Changing a nanobody against deoxyribonucleoside 5-monophosphate phosphatase

A patch of leucines, valines and isoleucine edged with charged groups poses an awkward problem: a binder has to cover the hydrocarbon without leaving polar atoms stranded from water. This site on the Enterobacteriaceae deoxyribonucleoside 5-monophosphate phosphatase is such a patch, part helix and part loop. All structures here come from modelling, and the effects on binding are predictions made from them, not measurements.

The target sequence: MTWISTFTGRHFNYTAPSVDDVDIHDIAHHLSLINRFCGATHWPYSVAQHSIGASYLVPPEFAFEALMHDAHEAYVSDMMSPLKLLLPDYQRVENNVEVIVRLRYGLPLKTIYGHPRFCNTDF

The starting nanobody: EVQLVESGGGLVQAGDSLRLSCTASGRTSDDYVAAWFRQAPGKEREFVSVIVVSNGITDYADSVRGRFSISADSAKNTVYLQMNSLKPEDTAVYYCAVIPEDSGYSPRDRRNYDHWGQGTQVTVSS

This is the structural model for those sequences.
């Protein structure tokens, strides 16, 4: 089977993800326990902390999109970019999960640098 | 320029099913989002359903979730809305619209669509 049980007890299926499988309490809880950089920091630094920080770095009208930028990592974890380049199947799954989460919260389906809404912010 | 033609509307009784079609002519992009909106008399267009054609991911308004199903046939440039267990409150003109997947706009917001079909009337009697 290609699914997991989430913190709230929902089933999230990686091969057939549904918007209905997404819950903000799962996202918040999972991201608070997932550390960035594979843990290569002197102190714990969660994806949740990063997401909050990102929301303060943009104009208020983009704050929610910045807050949710890495929300899909609640289901696929935070993987370092050099490692992702070696794993095209993971990238495909990650992209599908990202689309599901973005649809759930009414966000644009991709973060596009240079798009009028983002002002070239790099997270 | 893409042109969108909706079809399949009609008059049905509550509990019946209908299948709407939206055919795009002048295909322009392989990666697009197709959506259905509806407009009841005196109301604004409201989101009904969306499909990300490249990977088949779908979403629905809460009012139709579990009753409506969106699908796409890329070979025919056609998007379908299967509407089951129809209710009188589903009575509306149904419109399809598309945007590129990489447009940077939310697909649920009607204001992000510039091109609409003419619409197809669905009337559900009690």
């Amino acid at each position: 089977m290609t699914w997991i049980s989430t913190f709230t007890g929902r089933h999230f299926n990686y091969t057939a993800p549904s918007v209905d499988d997404v819950d903000i309490h799962d996202i918040a809880h999972h991201l608070s326990l997932i550390n960035r950089f594979c843990g290569a920091t002197h102190w714990p630094y969660s994806v949740a902390q990063h997401s909050i920080g990102a929301s303060y770095l943009v104009p208020p009208e983009f704050a929610f999109e910045a807050l949710m930028h890495d929300a899909h990592e609640a289901y696929v974890s935070d993987m370092m970019s050099p490692l992702k380049l070696l794993l095209p199947d993971y990238q495909r799954v990650e992209n599908n999960v990202e689309v599901i989460v973005r649809l759930r919260y009414g966000l644009p389906l991709k973060t596009i640098y240079g798009h009028p809404r983002f002002c070239n912010t790099d997270f | 320029e893409v042109q969108l033609v909706e079809s399949g509307g009609g008059l049905v009784q509550a509990g019946d099913s209908l299948r709407l079609s939206c055919t795009a002519s002048g295909r322009t992009s392989d990666d697009y989002v197709a959506a259905w909106f509806r407009q009841a008399p005196g109301k604004e267009r409201e989101f009904v359903s969306v499909i990300v054609v490249s990977n088949g991911i779908t979403d629905y308004a809460d009012s139709v979730r579990g009753r409506f199903s969106i699908s796409a046939d890329s070979a025919k440039n056609t998007v379908y809305l299967q509407m089951n267990s129809l209710k009188p409150e589903d009575t509306a003109v149904y419109y399809c619209a598309v945007i590129p997947e990489d447009s940077g706009y939310s697909p649920r917001d009607r204001r992000n669509y510039d091109h609409w079909g003419q619409g197809t009337q669905v009337t559900v009697s009690s």

Numbering runs sequentially along each chain and follows no antibody scheme. At the outset, the binder's CDR2 meets a target helix: N55 hydrogen-bonds to N96, and I57 lies against N96, V99 and I100. Binder D59 rests on target V19, and framework R65 forms a salt bridge with target D20. CDR3 and binder V52 meet the target loop running from G106 to L109. Each trial is compared with the baseline, the best design up to that point.

The first trial is V50I, in CDR2, where the valine only grazes target L103. Predicted affinity is essentially unchanged, so the valine stays. The isoleucine does reach L103, and binder S106 meets target L107, but binder D62 now sits near target D20. Repulsion between those acids may cancel the better packing.

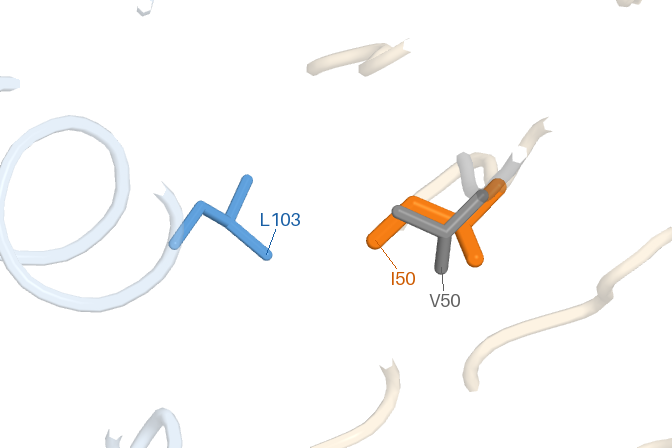
V50I beside target L103, with the old side chain in gray, the new one in orange and target residues in blue, as in all the close-ups. The close-ups each come from a single predicted structure, whose polar contacts are dashed; the discussion ignores those that don't recur across predictions.

P107V replaces a CDR3 proline that rests on target L109. The design ranks level with the baseline and is set aside. Valine makes the same contact, suggesting that a small nonpolar side chain matters more here than the proline ring.

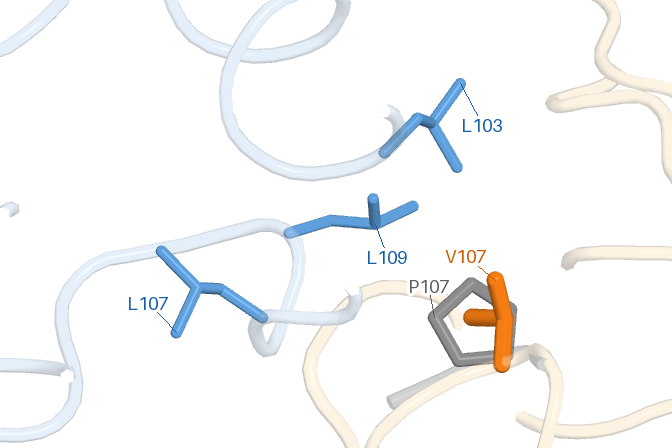
P107V with target L103, L107 and L109.

Next is R108Q, at a CDR3 arginine in only marginal contact with target L103 and G106. Predicted affinity is higher, and Q108 joins the baseline. The glutamine hydrogen-bonds to the backbone of L103. A neutral amide probably suits this greasy spot because it can satisfy a main-chain group without the cost of partly burying a charge.

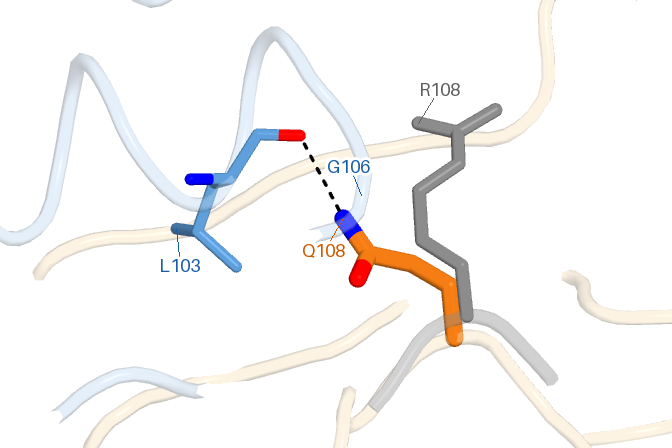
R108Q with target L103 and G106.

S103R changes a CDR3 serine that just brushes target H115. This is a poorer predicted binder, and the serine is retained. The arginine finds no lasting partner on the target, so the contacts offer little explanation for the loss.

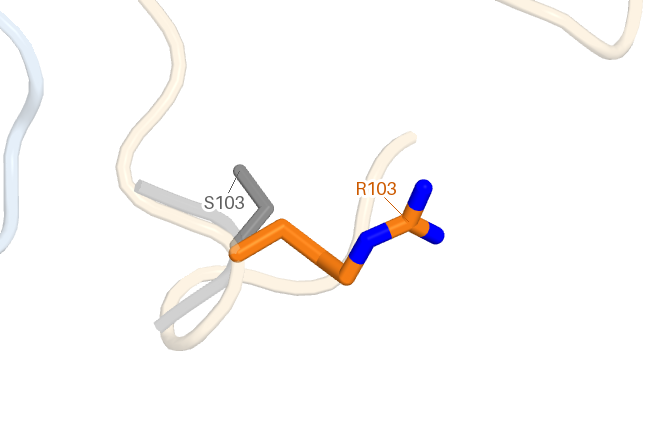
S103R, with no target residue close enough to be drawn.

In Y105T, the change removes a CDR3 tyrosine lying against target R117. The design ranks better and becomes the baseline. The main chain of T105 now hydrogen-bonds to that of target L109, while binder D102 gains contact with target I112 and binder P107 with target L103. Losing the bulky ring seems to let the two loops settle backbone to backbone.

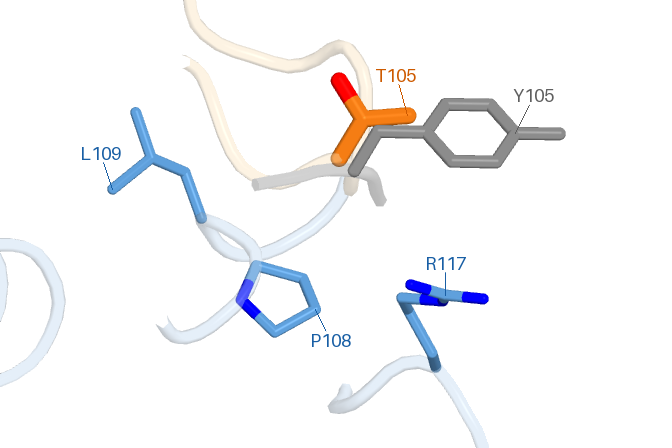
Y105T with target P108, L109 and R117.

S106P alters the next CDR3 residue, a serine hydrogen-bonded to the backbone of target G106. Predicted affinity is far lower, and the change is dropped. Proline lies along target G106, L107 and P108, but it cannot donate a hydrogen bond, and the main-chain bond from binder T105 to target L109 also disappears. In this baseline, the new packing apparently does not repay those losses.

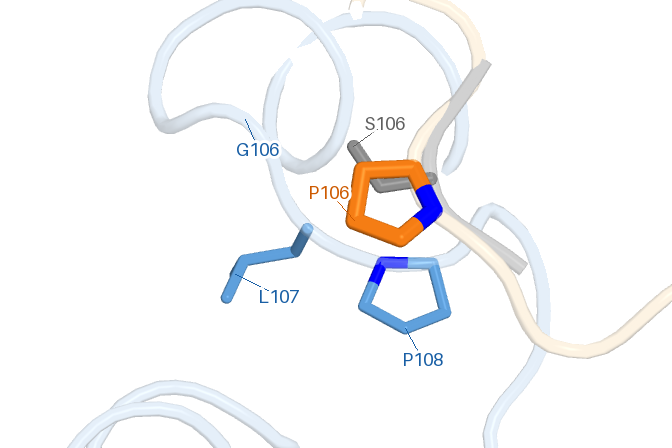
S106P with target G106, L107 and P108.

G104Q adds a side chain to a CDR3 glycine that skims target P108 through T111, as well as R117. The result ranks much worse, so glycine stays. Glutamine reaches target I112, but binder D102 loses its contact there and the T105 main-chain bond breaks. The close approach of the loops may depend on glycine's small size or its unusual backbone freedom.

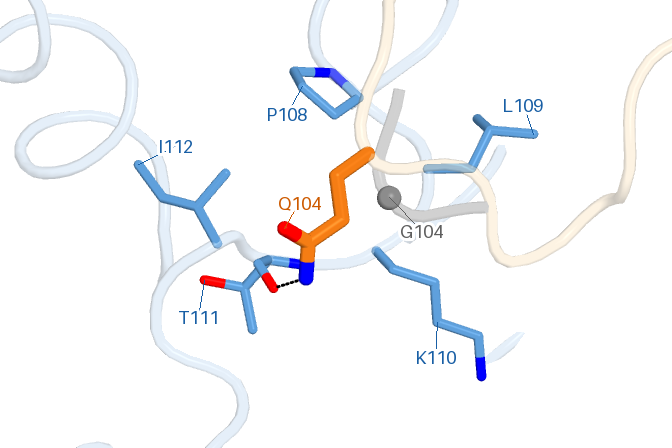
G104Q with the target loop from P108 to I112.

V33I/E101W pairs changes in CDR1 and CDR3. Both original residues lie at the fringe of target L109, the glutamate also near K110. The pair gives a poorer predicted binder and is not kept. I33 now presses on L109 and W101 covers target V99, L109 and I112, while binder D102 loses I112. Crowding is plausible, but the blame cannot be assigned to either change.

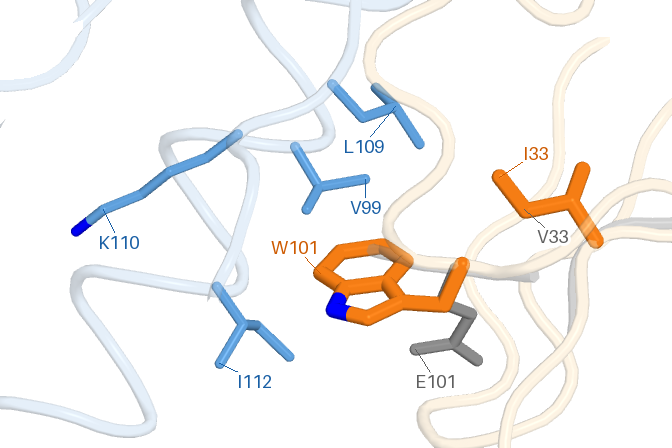
V33I/E101W with target V99, L109, K110 and I112.

D102N/G104I changes the CDR3 aspartate that contacts target I112, together with the glycine skimming the target loop. Predicted affinity falls a long way, and the baseline stands. I104 lies against target K110, T111 and I112, N102 only grazes K110, and the T105 main-chain bond is lost. The resemblance to G104Q suggests that filling position 104 is again a problem, though D102N may contribute.

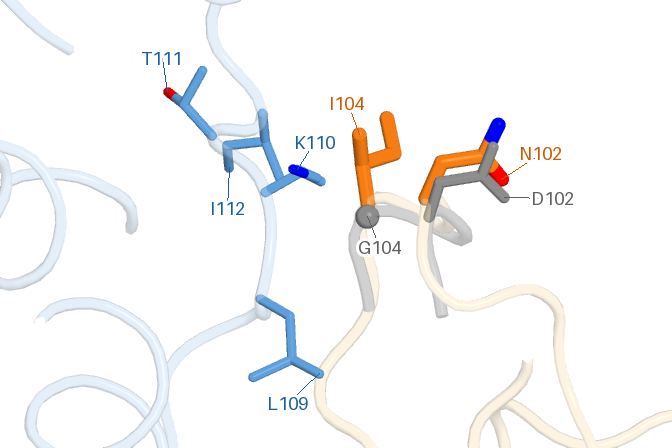
D102N/G104I with target L109, K110, T111 and I112.

Back in CDR2, D59N changes an aspartate that now sits against target V19 and L103. It ranks better and is carried forward. Asparagine keeps both contacts and adds a hydrogen bond to the L103 backbone, and binder V50 closes onto L103 too. The likely advantage is that an amide of nearly the same shape can donate to a carbonyl, which a carboxylate cannot, and brings no charge to a nonpolar surface.

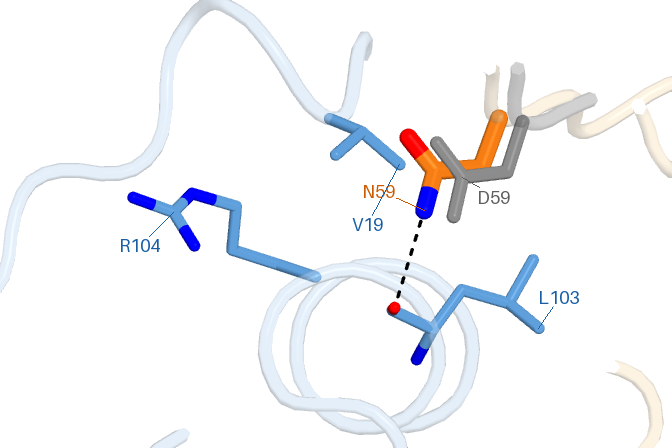
D59N with target V19, L103 and R104.

E101Y changes only the CDR3 glutamate at the edge of target L109 and K110. Predicted affinity hardly moves, and the glutamate remains. Tyrosine lies on target V99 and L109, and binder S106 gains contact with target L107. There is evidently room for a ring, though the contacts do not show why it brings no gain.

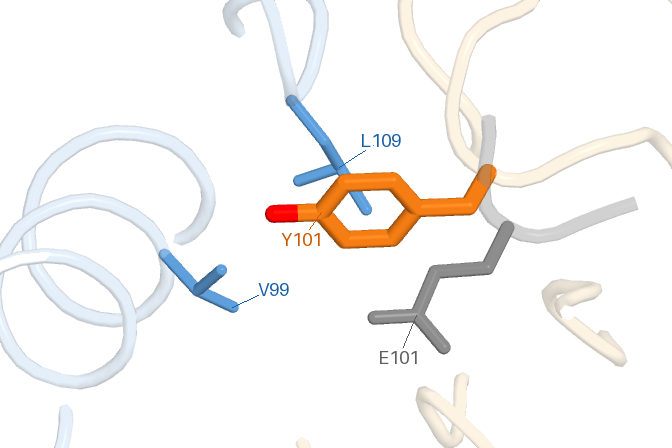
E101Y with target V99 and L109.

I57T acts on the CDR2 isoleucine spanning target N96, V99 and I100. This is a much poorer predicted binder and is discarded. Threonine still touches V99 and I100 and picks up target L103, but loses N96. It probably covers the helix less well, and it brings a hydroxyl into hydrocarbon surroundings.

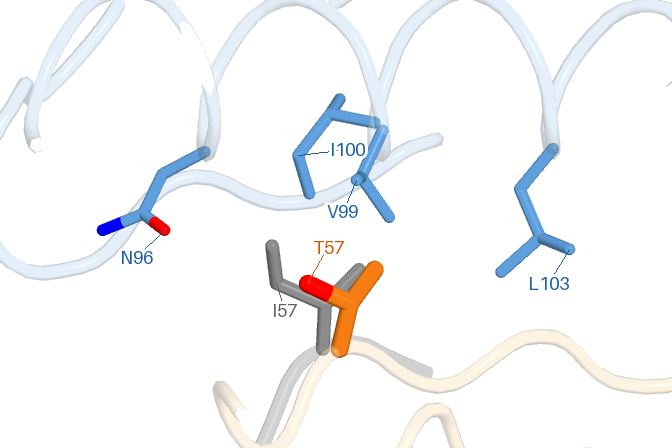
I57T with target N96, V99, I100 and L103.

V33Y/S106Y puts tyrosines in place of the CDR1 valine near target L109 and the CDR3 serine bonded to target G106. The design ranks far worse, and neither change is kept. The modelling yields no reliable placement of the binder, so new contacts cannot be interpreted. The added bulk may be too much, but either ring could be responsible.

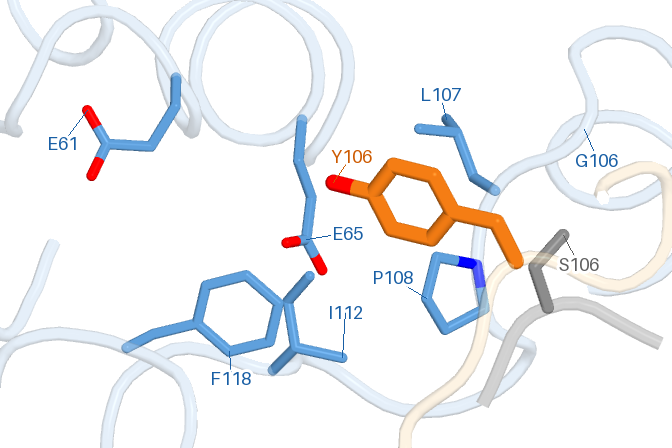
S106Y, one change of the pair, with target residues including G106, L107 and P108.

V33T swaps that CDR1 valine, with its glancing contact to target L109, for a polar residue of similar shape. It is about as good a predicted binder as the baseline, which stays. Threonine is just as distant from L109, so its hydroxyl probably has little to gain or lose.

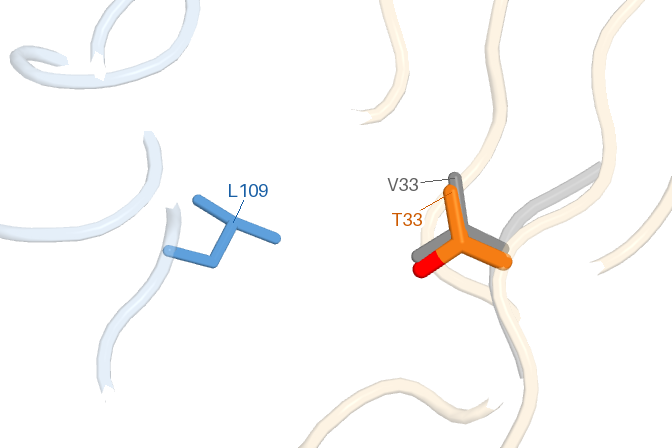
V33T with target L109.

V33G removes the same side chain from beside target L109 altogether. The ranking is again much the same, and valine is retained. Glycine makes no persistent contact, but binder V52 gains target V99 and L109, and binder E101 settles on L109, while binder S106 loses its bond to target G106. These shifts may offset one another, and the valine itself appears to contribute little.

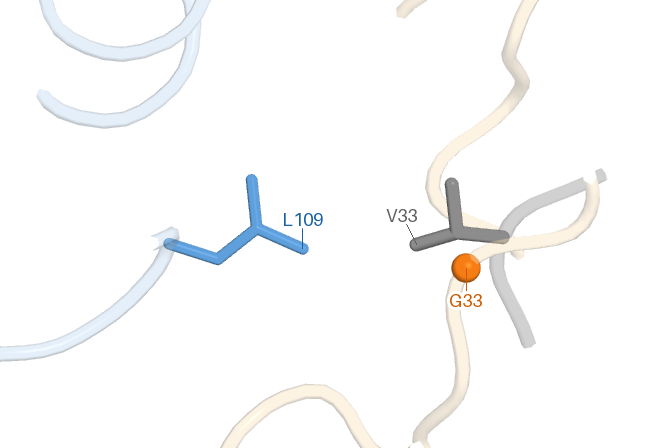
V33G with target L109.

Q108N shortens the CDR3 glutamine, which both lies against target L103 and hydrogen-bonds to its backbone. Predicted affinity is much lower, so glutamine stays. Asparagine only brushes target L103 and G106, without the hydrogen bond, and binder V50 loses contact with L103 as binder I57 gains it. The amide is the same, but with one methylene fewer it seems unable to reach.

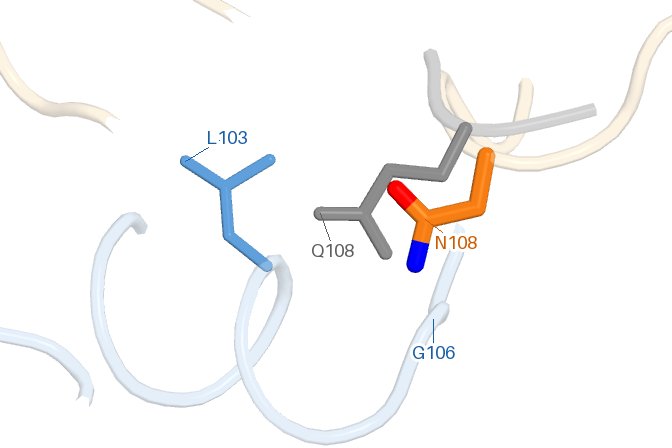
Q108N with target L103 and G106.

E101F/S106P changes the CDR3 glutamate bordering target L109 and K110 and the serine bonded to target G106. The pair ranks better and becomes the baseline. F101 lies against target V99, L109 and K110, and P106 along target G106, L107 and P108, so nonpolar rings now cover both sides of L109. S106P alone ranked far worse earlier, so its effect may depend on its surroundings. Those now include N59 as well as F101, and since E101F is never tried alone, neither change can claim the gain.

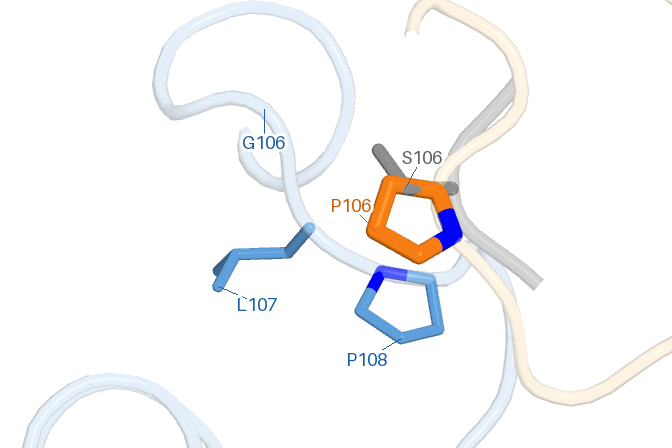
S106P, one change of the pair, with target G106, L107 and P108.

That design is the best overall. It carries D59N/E101F/Y105T/S106P/R108Q, ranks far better than the start, and has a confidently modelled interface.

The final nanobody: EVQLVESGGGLVQAGDSLRLSCTASGRTSDDYVAAWFRQAPGKEREFVSVIVVSNGITNYADSVRGRFSISADSAKNTVYLQMNSLKPEDTAVYYCAVIPFDSGTPPQDRRNYDHWGQGTQVTVSS

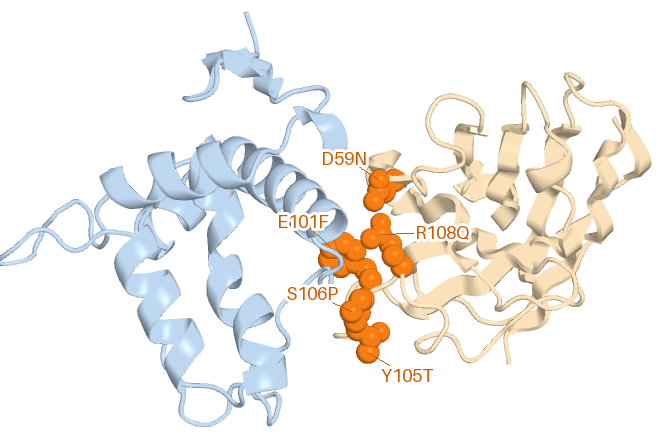
The final complex, with the target in pale blue, the binder in pale orange and the side chains that differ from the start as orange spheres.

For this target, the predictions favor nonpolar cover on the helix and neutral amides around L103. Binder position 57 does best with isoleucine over target V99 and I100. Position 59 prefers asparagine to aspartate, and position 108 prefers glutamine, which reaches the L103 backbone, to either arginine or asparagine. The bonds from binder N55 to target N96 and from binder R65 to target D20 appear in both the starting and final models, though neither residue is varied.

Along the target loop, the predictions favor a close-fitting CDR3: glycine at 104, whose backbone bonds to target R117 in the final model, threonine over tyrosine at 105, and proline or valine at 107 against target L109. F101 and P106 are supported only as a pair. Binder position 33 tolerates smaller residues, and enlarging 50 to isoleucine gains nothing. What to avoid is a larger residue at binder position 104, arginine at 103, threonine at 57, a shortened amide at 108, and the assumption that more contact must mean higher predicted affinity.